# Substitutions in an antibody against a SnoaL-like domain protein

The target is a SnoaL-like domain protein from Bacteroidota: MNTTMTSKDAVAGFFSAFGSGDFEGVLNAFDDNVKIVAVREGALQEGSLYGTYEGREGLQAFLSGMGSEFNTQAFDVANVMGEGNVAFANGSFTHEIKKTGKLFSSDWALMCVVENGKIKEYHFFEDSQSYTEANQ

The starting antibody Fv, with its heavy chain (HC) and light chain (LC) each numbered sequentially: VH: EVQLLESGGGLVQPGGSLRLSCAASGFYVLNQPMGWVRQAPGKGLEWVSSIIGKEGTTYYADSVKGRFTISRDNSKNTLYLQMNSLRAEDTAVYYCAKQAIKDDTFFIDYWGQGTLVTVSS VL: DIQMTQSPSSLSASVGDRVTITCRASQYIDSALNWYQQKPGKAPKLLIYSASRLQSGVPSRFSGSGSGTDFTLTISSLQPEDFATYYCQQGYEKPLTFGQGTKVEIK

A model of the two together, with the target as the first chain:
Amino acid sequence: MNTTMTSKDAVAGFFSAFGSGDFEGVLNAFDDNVKIVAVREGALQEGSLYGTYEGREGLQAFLSGMGSEFNTQAFDVANVMGEGNVAFANGSFTHEIKKTGKLFSSDWALMCVVENGKIKEYHFFEDSQSYTEANQ
Amino acid sequence: EVQLLESGGGLVQPGGSLRLSCAASGFYVLNQPMGWVRQAPGKGLEWVSSIIGKEGTTYYADSVKGRFTISRDNSKNTLYLQMNSLRAEDTAVYYCAKQAIKDDTFFIDYWGQGTLVTVSS
Amino acid sequence: DIQMTQSPSSLSASVGDRVTITCRASQYIDSALNWYQQKPGKAPKLLIYSASRLQSGVPSRFSGSGSGTDFTLTISSLQPEDFATYYCQQGYEKPLTFGQGTKVEIK
């Protein structure tokens, strides 16, 4: 157990890797058995990124899906906070939706559960109406 | 706090080359649209180039296409402008620009102090 | 390309005056119009984005209005530190384009 790494530090480290283009650092921020919820829990549906992704395969599918559907234009991290093994973050983004060419902008929030310095649970929240509209 | 520090300006002969650098802090250059805006002595502002998105799509003003190349080094959090085949009309102060997108509007929310490029024969 | 035309190109005013600067786009740009202030020897500074949104830290005497093609920057009561050159800029499409500037001078 890494007793010097807080849940806040683990999530901040993820955003640092994300923001510096450190793909290995992004992958290494997650536990091997991570559960990722993109907005809604449930089975992945064709044409949508929303759903539950599990384990290393799920993590790679989540990252691949984002890269195939979005060309992120701006991504802002406003706050990262943590208490115990739970961390929250918020911010805003603008993605270009590759299939439509439309911009999808949203505020976002992230809840993570961190264990042994790794993100074990990851739930990302955004404006799902705007996502749907930008994909039409 | 956002800071942008340009360097690499100077005196150069027509046809020469310079590389401008912009060291950024307080944000990640990969996460924001970044660009260059120039101002010739006594003149107004002219957009030069932008690099936008995680895939790094580049855009150039017609006056610099084929001669200037914008790039970034995400691990050093640094933006670059490679300027080749310089001409007298390229003489200007070059500003590093952090851009933002709100309400489907692109704007520049932070500017560097500028670095002077003088092209003279 | 979208051309931006500012009016007037210069003006003289006294401290306390109400100052109005206009900016016209050559085509529809919705509310995608931004205003910058530049003092001699300094970098520009953002004042207003999206036509009317005041940037953090900018005094409330600055305001912006307009949509479509016609936009206005207003300084309600001019202060000594407001003598500068002001630029509008459209952020609707690339290439991003600026107005030619409006110089505000002491009368």
């Amino acid at each position: 157990m890494n007793t010097t790494m807080t849940s806040k530090d683990a999530v901040a480290g993820f955003f640092s890797a994300f923001g510096s283009g450190d793909f290995e650092g992004v992958l290494n921020a997650f536990d091997d058995n991570v559960k990722i919820v993109a907005v809604r829990e449930g089975a992945l549906q064709e044409g949508s990124l929303y759903g539950t992704y599990e384990g290393r395969e799920g993590l790679q599918a989540f990252l691949s899906g984002m890269g195939s559907e979005f060309n992120t234009q701006a991504f802002d991290v406003a706050n990262v906070m943590g208490e115990g093994n739970v961390a929250f973050a918020n911010g805003s983004f603008t993605h270009e939706i590759k299939k439509t060419g439309k911009l999808f902008s949203s505020d976002w929030a992230l809840m993570c559960v961190v264990e042994n310095g790794k993100i074990k649970e990851y739930h990302f929240f955004e404006d799902s109406q705007s996502y749907t509209e930008a994909n039409q | 706090e956002v800071q942008l520090l340009e360097s690499g300006g100077g005196l150069v002969q027509p046809g020469g080359s310079l590389r401008l650098s912009c060291a950024a802090s307080g944000f990640y250059v990969l996460n924001q649209p970044m660009g260059w805006v120039r101002q010739a002595p006594g003149k107004g502002l002219e957009w030069v180039s932008s690099i936008i998105g995680k895939e790094g799509t580049t855009y150039y003003a017609d006056s610099v296409k084929g001669r200037f190349t914008i790039s970034r080094d995400n691990s050093k959090n640094t933006l670059y402008l490679q300027m080749n085949s310089l001409r007298a009309e390229d003489t200007a102060v070059y500003y590093c620009a952090k851009q933002a997108i709100k309400d489907d509007t692109f704007f520049i929310d932070y500017w560097g102090q500028g670095t002077l490029v003088t092209v003279s024969s | 390309d979208i051309q931006m035309t500012q009016s007037p190109s210069s003006l003289s005013a006294s401290v306390g005056d109400r100052v109005t600067i206009t900016c016209r786009a050559s085509q529809y740009i919705d509310s995608a119009l931004n205003w910058y202030q530049q003092k001699p020897g300094k970098a520009p500074k953002l004042l207003i984005y999206s036509a009317s949104r005041l940037q953090s830290g900018v005094p409330s005497r600055f305001s912006g209005s307009g949509s479509g093609t016609d936009f206005t920057l207003t300084i309600s009561s001019l202060q000594p530190e407001d003598f500068a050159t002001y630029y509008c800029q459209q952020g609707y499409e690339k290439p991003l384009t600026f107005g030619q500037g409006t110089k505000v001078e002491i009368k």

All structures and binding effects described here are computed predictions, and none is a measurement.

Step 1. HC Pro33, in CDR-H1, only grazes the target's Gln73 and Ala74. Does HC Pro33→Ile make the antibody a weaker binder? Prediction: yes, weaker. Ile33 forms a backbone hydrogen bond with Gln73, which proline cannot donate, and HC Asn31 gains contacts with the target's Thr72 and Ala74. But HC Lys54 loses its backbone hydrogen bond to the target's Asn71, and HC Ile101 comes away from Gln73. Proline's rigid ring may hold the loop in a shape that suits its neighbors. The starting design remains the parent sequence, the one on which the next substitution is made.

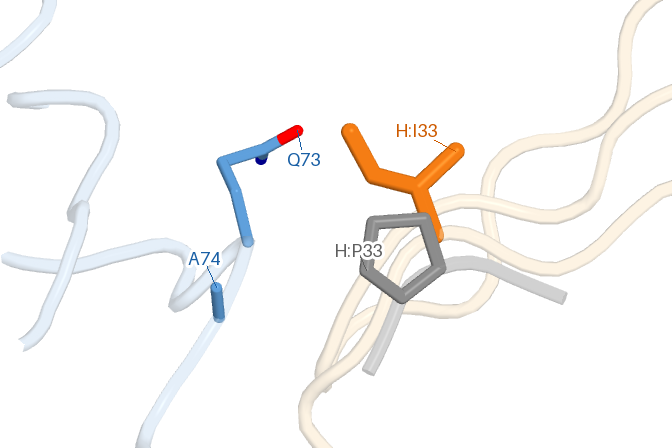
HC Pro33→Ile beside the target's Gln73 and Ala74, with the old side chain in gray, the new one in orange and target residues in blue. These views use one predicted model apiece and draw its polar contacts as dashes; only those that persist from model to model count as bonds in the text.

Step 2. HC Asn31, also in CDR-H1, rests against the target's Phe75 and shares a backbone hydrogen bond with it. How does HC Asn31→Leu affect affinity? Prediction: affinity increases. Leu31 keeps both interactions and also reaches Phe18 and Gly19 on a target helix. A nonpolar side chain probably suits the space beside two phenylalanines better than an amide, which gives up water to sit there. Leu31 joins the parent sequence.

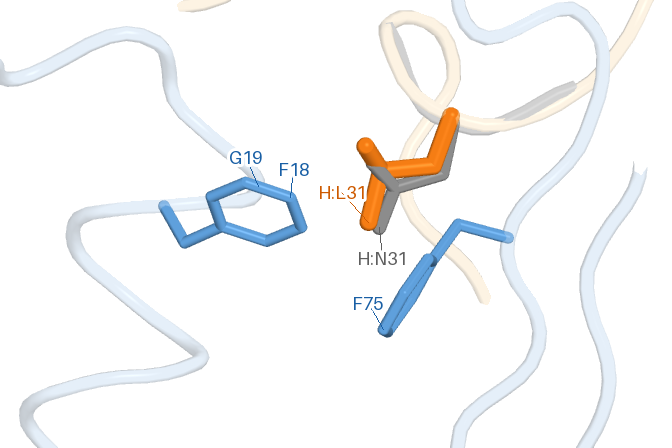
HC Asn31→Leu with the target's Phe18, Gly19 and Phe75.

Step 3. HC Lys54, in CDR-H2, lies against Thr72 on a target strand, and their backbones are hydrogen bonded. How does HC Lys54→Arg change binding? Prediction: it leaves binding about as it is. Arg54 keeps the Thr72 interactions, touches the target's Phe18 and makes a backbone hydrogen bond to Asn71. The cost of keeping a charge near an aromatic surface may offset these additions. Lys54 stays for now.

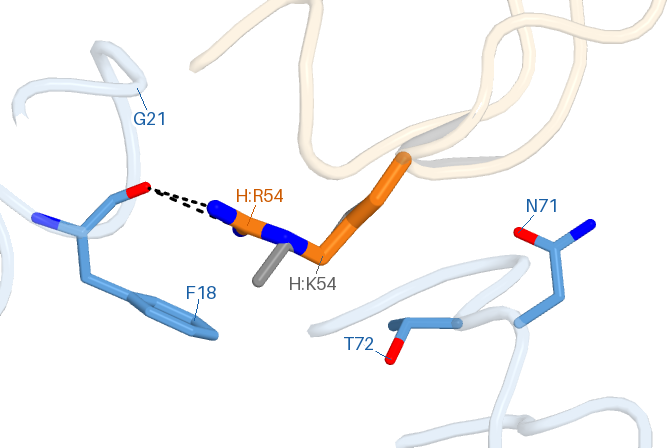
HC Lys54→Arg with the target's Phe18, Gly21, Asn71 and Thr72.

Step 4. HC Leu30, in CDR-H1, sits against the target's Gly19. What's the likely effect of HC Leu30→Phe? Prediction: likely a large loss in binding. Phe30 still meets Gly19 and extends to Gly21 in the adjoining target loop, so the contacts alone don't explain the drop. The rigid ring may be too bulky for a spot so close to the target's backbone. The parent sequence keeps Leu30.

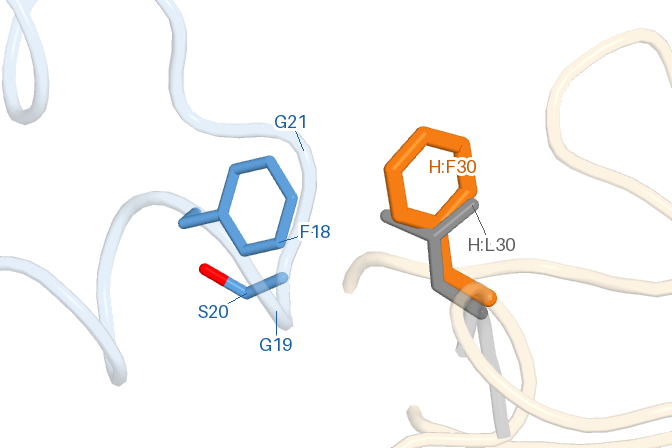
HC Leu30→Phe with the target's Phe18, Gly19, Ser20 and Gly21.

Step 5. HC Ile52, in CDR-H2, packs against the target's Gln73. Could HC Ile52→Phe weaken the interaction? Prediction: yes, it likely weakens it. Although larger, Phe52 hardly reaches Gln73. The flat ring probably cannot settle where the compact, branched isoleucine fits, so Ile52 is retained.

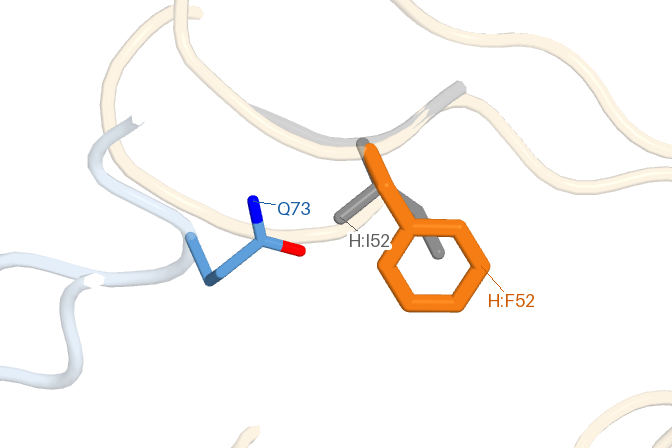
HC Ile52→Phe beside the target's Gln73.

Step 6. HC Lys54 has its side-chain packing and backbone hydrogen bond with the target's Thr72. Does HC Lys54→Leu weaken or strengthen the association? Prediction: it strengthens it. Leu54 preserves both and adds packing against the target's Phe18. Arginine also reaches Phe18 with no predicted benefit, which suggests that the gain comes from covering the ring with a compact, uncharged side chain. Leu54 is carried forward alongside Leu31.

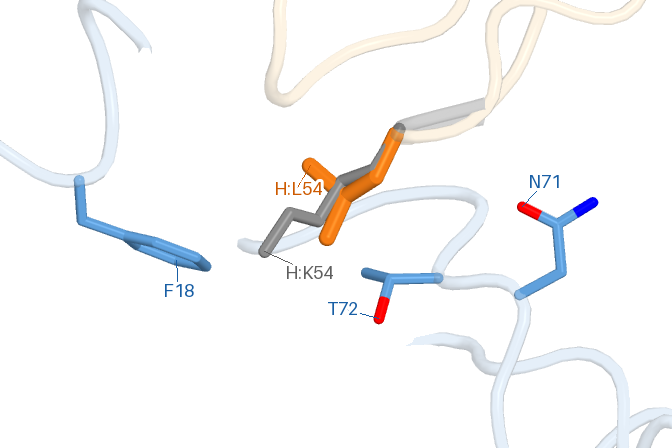
HC Lys54→Leu with the target's Phe18, Asn71 and Thr72.

Step 7. LC Pro95, in CDR-L3, has no lasting contact with the target. Does LC Pro95→Thr make the antibody a weaker binder? Prediction: no, a stronger one. Thr95 makes no lasting contact either, but the interface shifts. LC Lys94 gains a hydrogen bond to the target's Gln73, while in CDR-H3, HC Ile101 reaches Ala74 and HC Asp104 reaches Leu103. HC Tyr28 gives up its hydrogen bond and packing with the target's Ser16. The effect appears indirect: removing proline may let CDR-L3 and the neighboring CDR-H3 settle better against the target's strands. Thr95 enters the parent sequence.

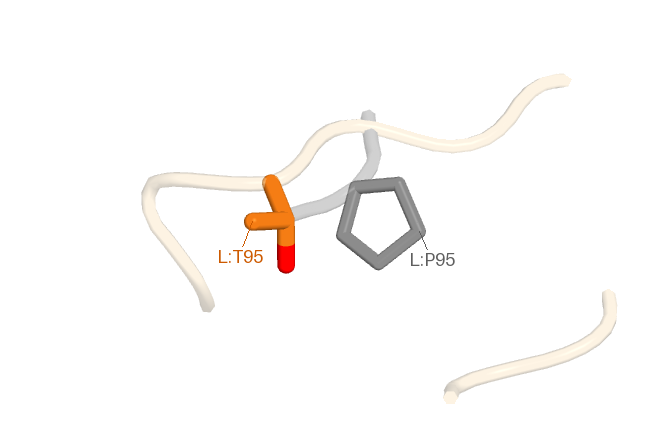
LC Pro95→Thr, with no target residue close enough to be drawn.

Step 8. HC Tyr28, in CDR-H1, now packs only against the target's Gly19. What does HC Tyr28→Leu do to affinity? Prediction: affinity decreases sharply. Leu28 still touches Gly19, and HC Leu30 picks up the target's Ser20, so no lost contact accounts for the result. Glycine leaves the helix backbone exposed, and a broad aromatic ring may cover it better than leucine can. Tyr28 stays.

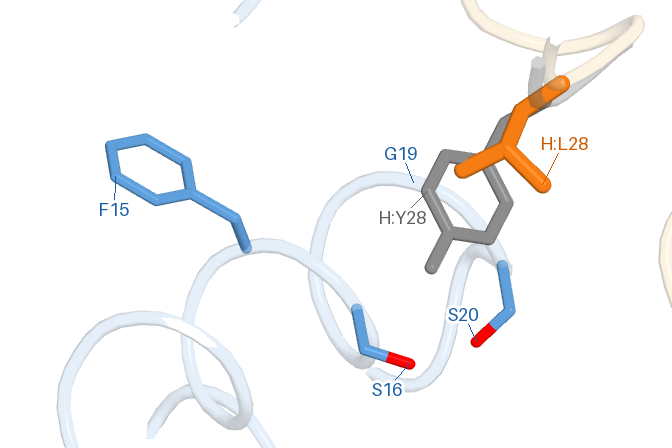
HC Tyr28→Leu with the target's Phe15, Ser16, Gly19 and Ser20.

Step 9. HC Pro33 lies just within reach of the target's Gln73 and Ala74. How does HC Pro33→Glu change binding? Prediction: it erodes binding severely. The variant cannot be placed on the target with confidence, so its contacts are unknown. As with isoleucine, the loop loses proline's constraint, and glutamate may add the cost of a partly buried charge. The parent sequence is unchanged.

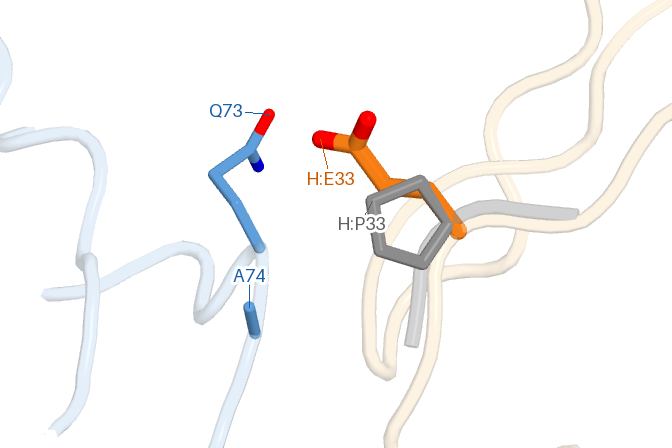
HC Pro33→Glu, laid onto the parent's pose, beside the target's Gln73 and Ala74.

Step 10. HC Leu31 touches the target's Phe18, Gly19 and Phe75, and its backbone bonds to that of Phe75. What's the likely effect of HC Leu31→Gly? Prediction: likely a steep loss in binding. Gly31 keeps the backbone hydrogen bond but none of the packing, and HC Tyr28 regains its interactions with the target's Ser16. This suggests that the leucine side chain supplies much of this position's value, though glycine may also loosen the loop. Leu31 remains.

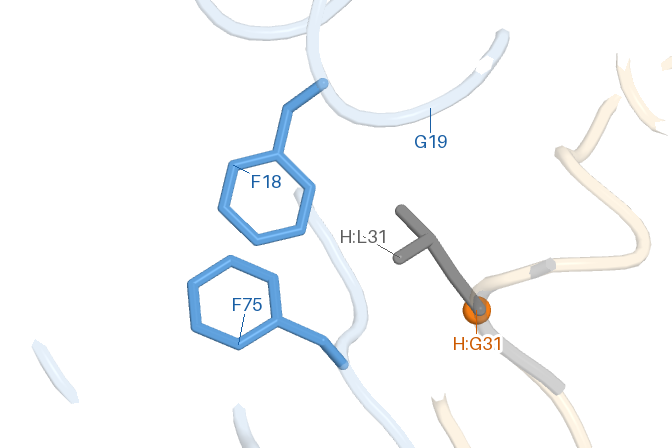
HC Leu31→Gly with the target's Phe18, Gly19 and Phe75.

Step 11. HC Leu31 bridges the target's helix, at Phe18 and Gly19, and its strand, at Phe75. Could HC Leu31→Glu weaken the interaction? Prediction: yes, it likely weakens it greatly. No reliable model of the complex emerges. In the parent's arrangement the carboxylate would sit among phenylalanine rings, probably shedding water without finding a partner for its charge. The substitution is dropped.

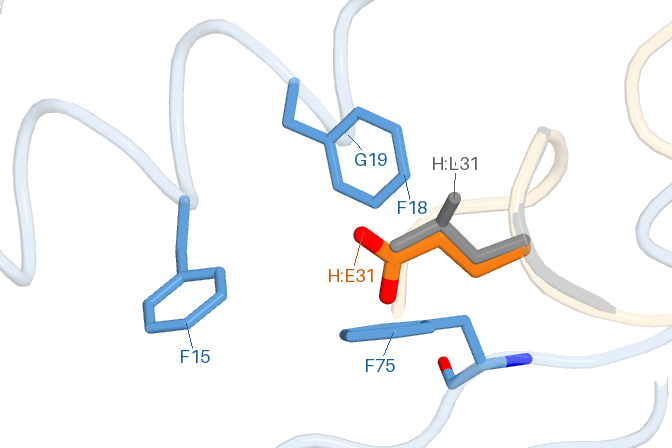
HC Leu31→Glu, laid onto the parent's pose, with the target's Phe15, Phe18, Gly19 and Phe75.

Step 12. Again the site is HC Leu31, nestled against the target's Phe18, Gly19 and Phe75. Does HC Leu31→His weaken or strengthen the association? Prediction: it weakens it, though less than glycine or glutamate does. His31 touches the same residues and keeps the backbone hydrogen bond. Nearby, HC Leu30 loses the target's Gly19, and HC Glu55 gains a backbone hydrogen bond to Asn71. Histidine seems to fill the space, but its polar ring is probably a poorer match than leucine, which is kept.

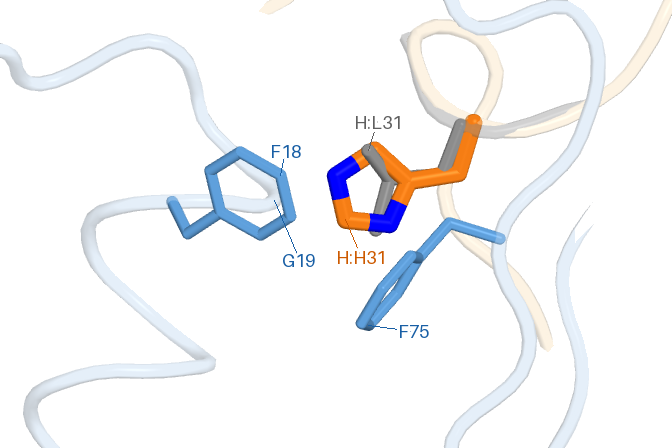
HC Leu31→His with the target's Phe18, Gly19 and Phe75.

Step 13. HC Ile52 rests on the target's Gln73. Does HC Ile52→Leu make the antibody a weaker binder? Prediction: yes, weaker. Leu52 only brushes Gln73, and LC Lys94 loses its hydrogen bond to that same residue. Leucine matches isoleucine in size and is similarly nonpolar, so this result, with the phenylalanine one, points to shape. Branching close to the backbone may be what places isoleucine against Gln73. Ile52 stays.

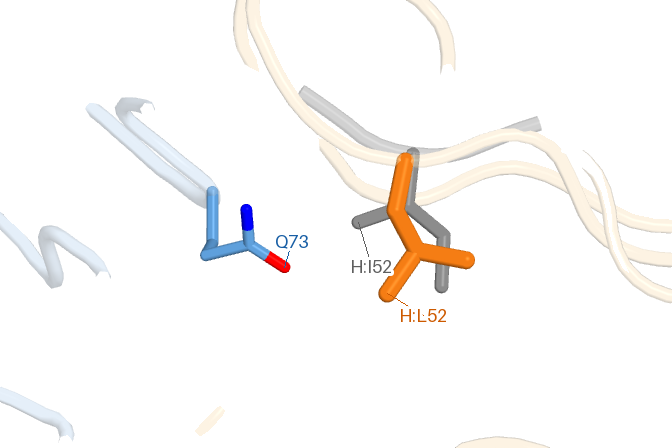
HC Ile52→Leu beside the target's Gln73.

Step 14. HC Tyr28 lies over Gly19 on the target's helix. How does HC Tyr28→Asp affect affinity? Prediction: affinity decreases greatly. The variant's placement on the target is too uncertain to read contacts from. Like leucine, aspartate lacks the broad ring, and it would also bring a charge to an uncharged stretch of helix, which plausibly explains the result. Tyr28 is retained.

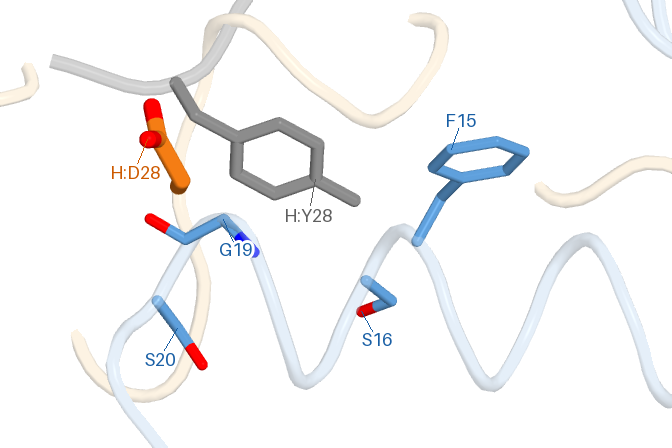
HC Tyr28→Asp, laid onto the parent's pose, with the target's Phe15, Ser16, Gly19 and Ser20.

The best design is the parent sequence reached at step 7, carrying HC Asn31→Leu, HC Lys54→Leu and LC Pro95→Thr. It is predicted to bind far better than the starting antibody, and its interface is modelled with confidence.

Its sequence is: VH: EVQLLESGGGLVQPGGSLRLSCAASGFYVLLQPMGWVRQAPGKGLEWVSSIIGLEGTTYYADSVKGRFTISRDNSKNTLYLQMNSLRAEDTAVYYCAKQAIKDDTFFIDYWGQGTLVTVSS VL: DIQMTQSPSSLSASVGDRVTITCRASQYIDSALNWYQQKPGKAPKLLIYSASRLQSGVPSRFSGSGSGTDFTLTISSLQPEDFATYYCQQGYEKTLTFGQGTKVEIK

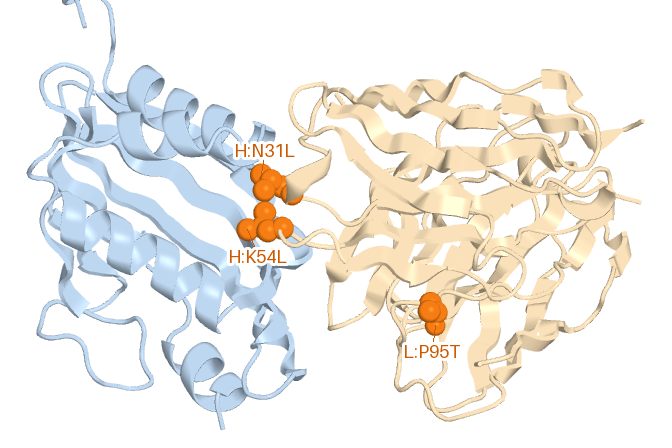
The whole final complex, with the target in pale blue, the antibody in pale orange and the side chains that differ from the start as orange spheres.

For this target, the predictions favor nonpolar cover for the patch around its Phe18, Gly19 and Phe75. Leucine is the preferred residue among those tried at HC 31 and HC 54, where both side chains reach Phe18 and the backbones hydrogen bond to the target's strand at Phe75 and Thr72. Over the target's Gly19, they favor an aromatic tyrosine at HC 28 and leucine at HC 30, and against its Gln73, the branched isoleucine at HC 52. Proline is favored at HC 33 and threonine at LC 95, probably for their effects on loop shape.

The final model also has HC Ile101 packed against the target's Gln73, Ala74 and Thr94, and HC Asp104 against Leu103. HC Gln32 hydrogen bonds to the target's Phe75 and Asp76, HC Glu55 forms a salt bridge with Lys98, and LC Lys94 pairs with Glu96 and Gln73. These positions are not varied here, so their individual worth is unknown.

The predictions argue against acidic residues at HC 28, 31 and 33, against leaving HC 31 empty or polar, and against phenylalanine at HC 30 or 52. Even leucine is disfavored at HC 28 and 52, so a nonpolar side chain appears to help only where its shape fits the target.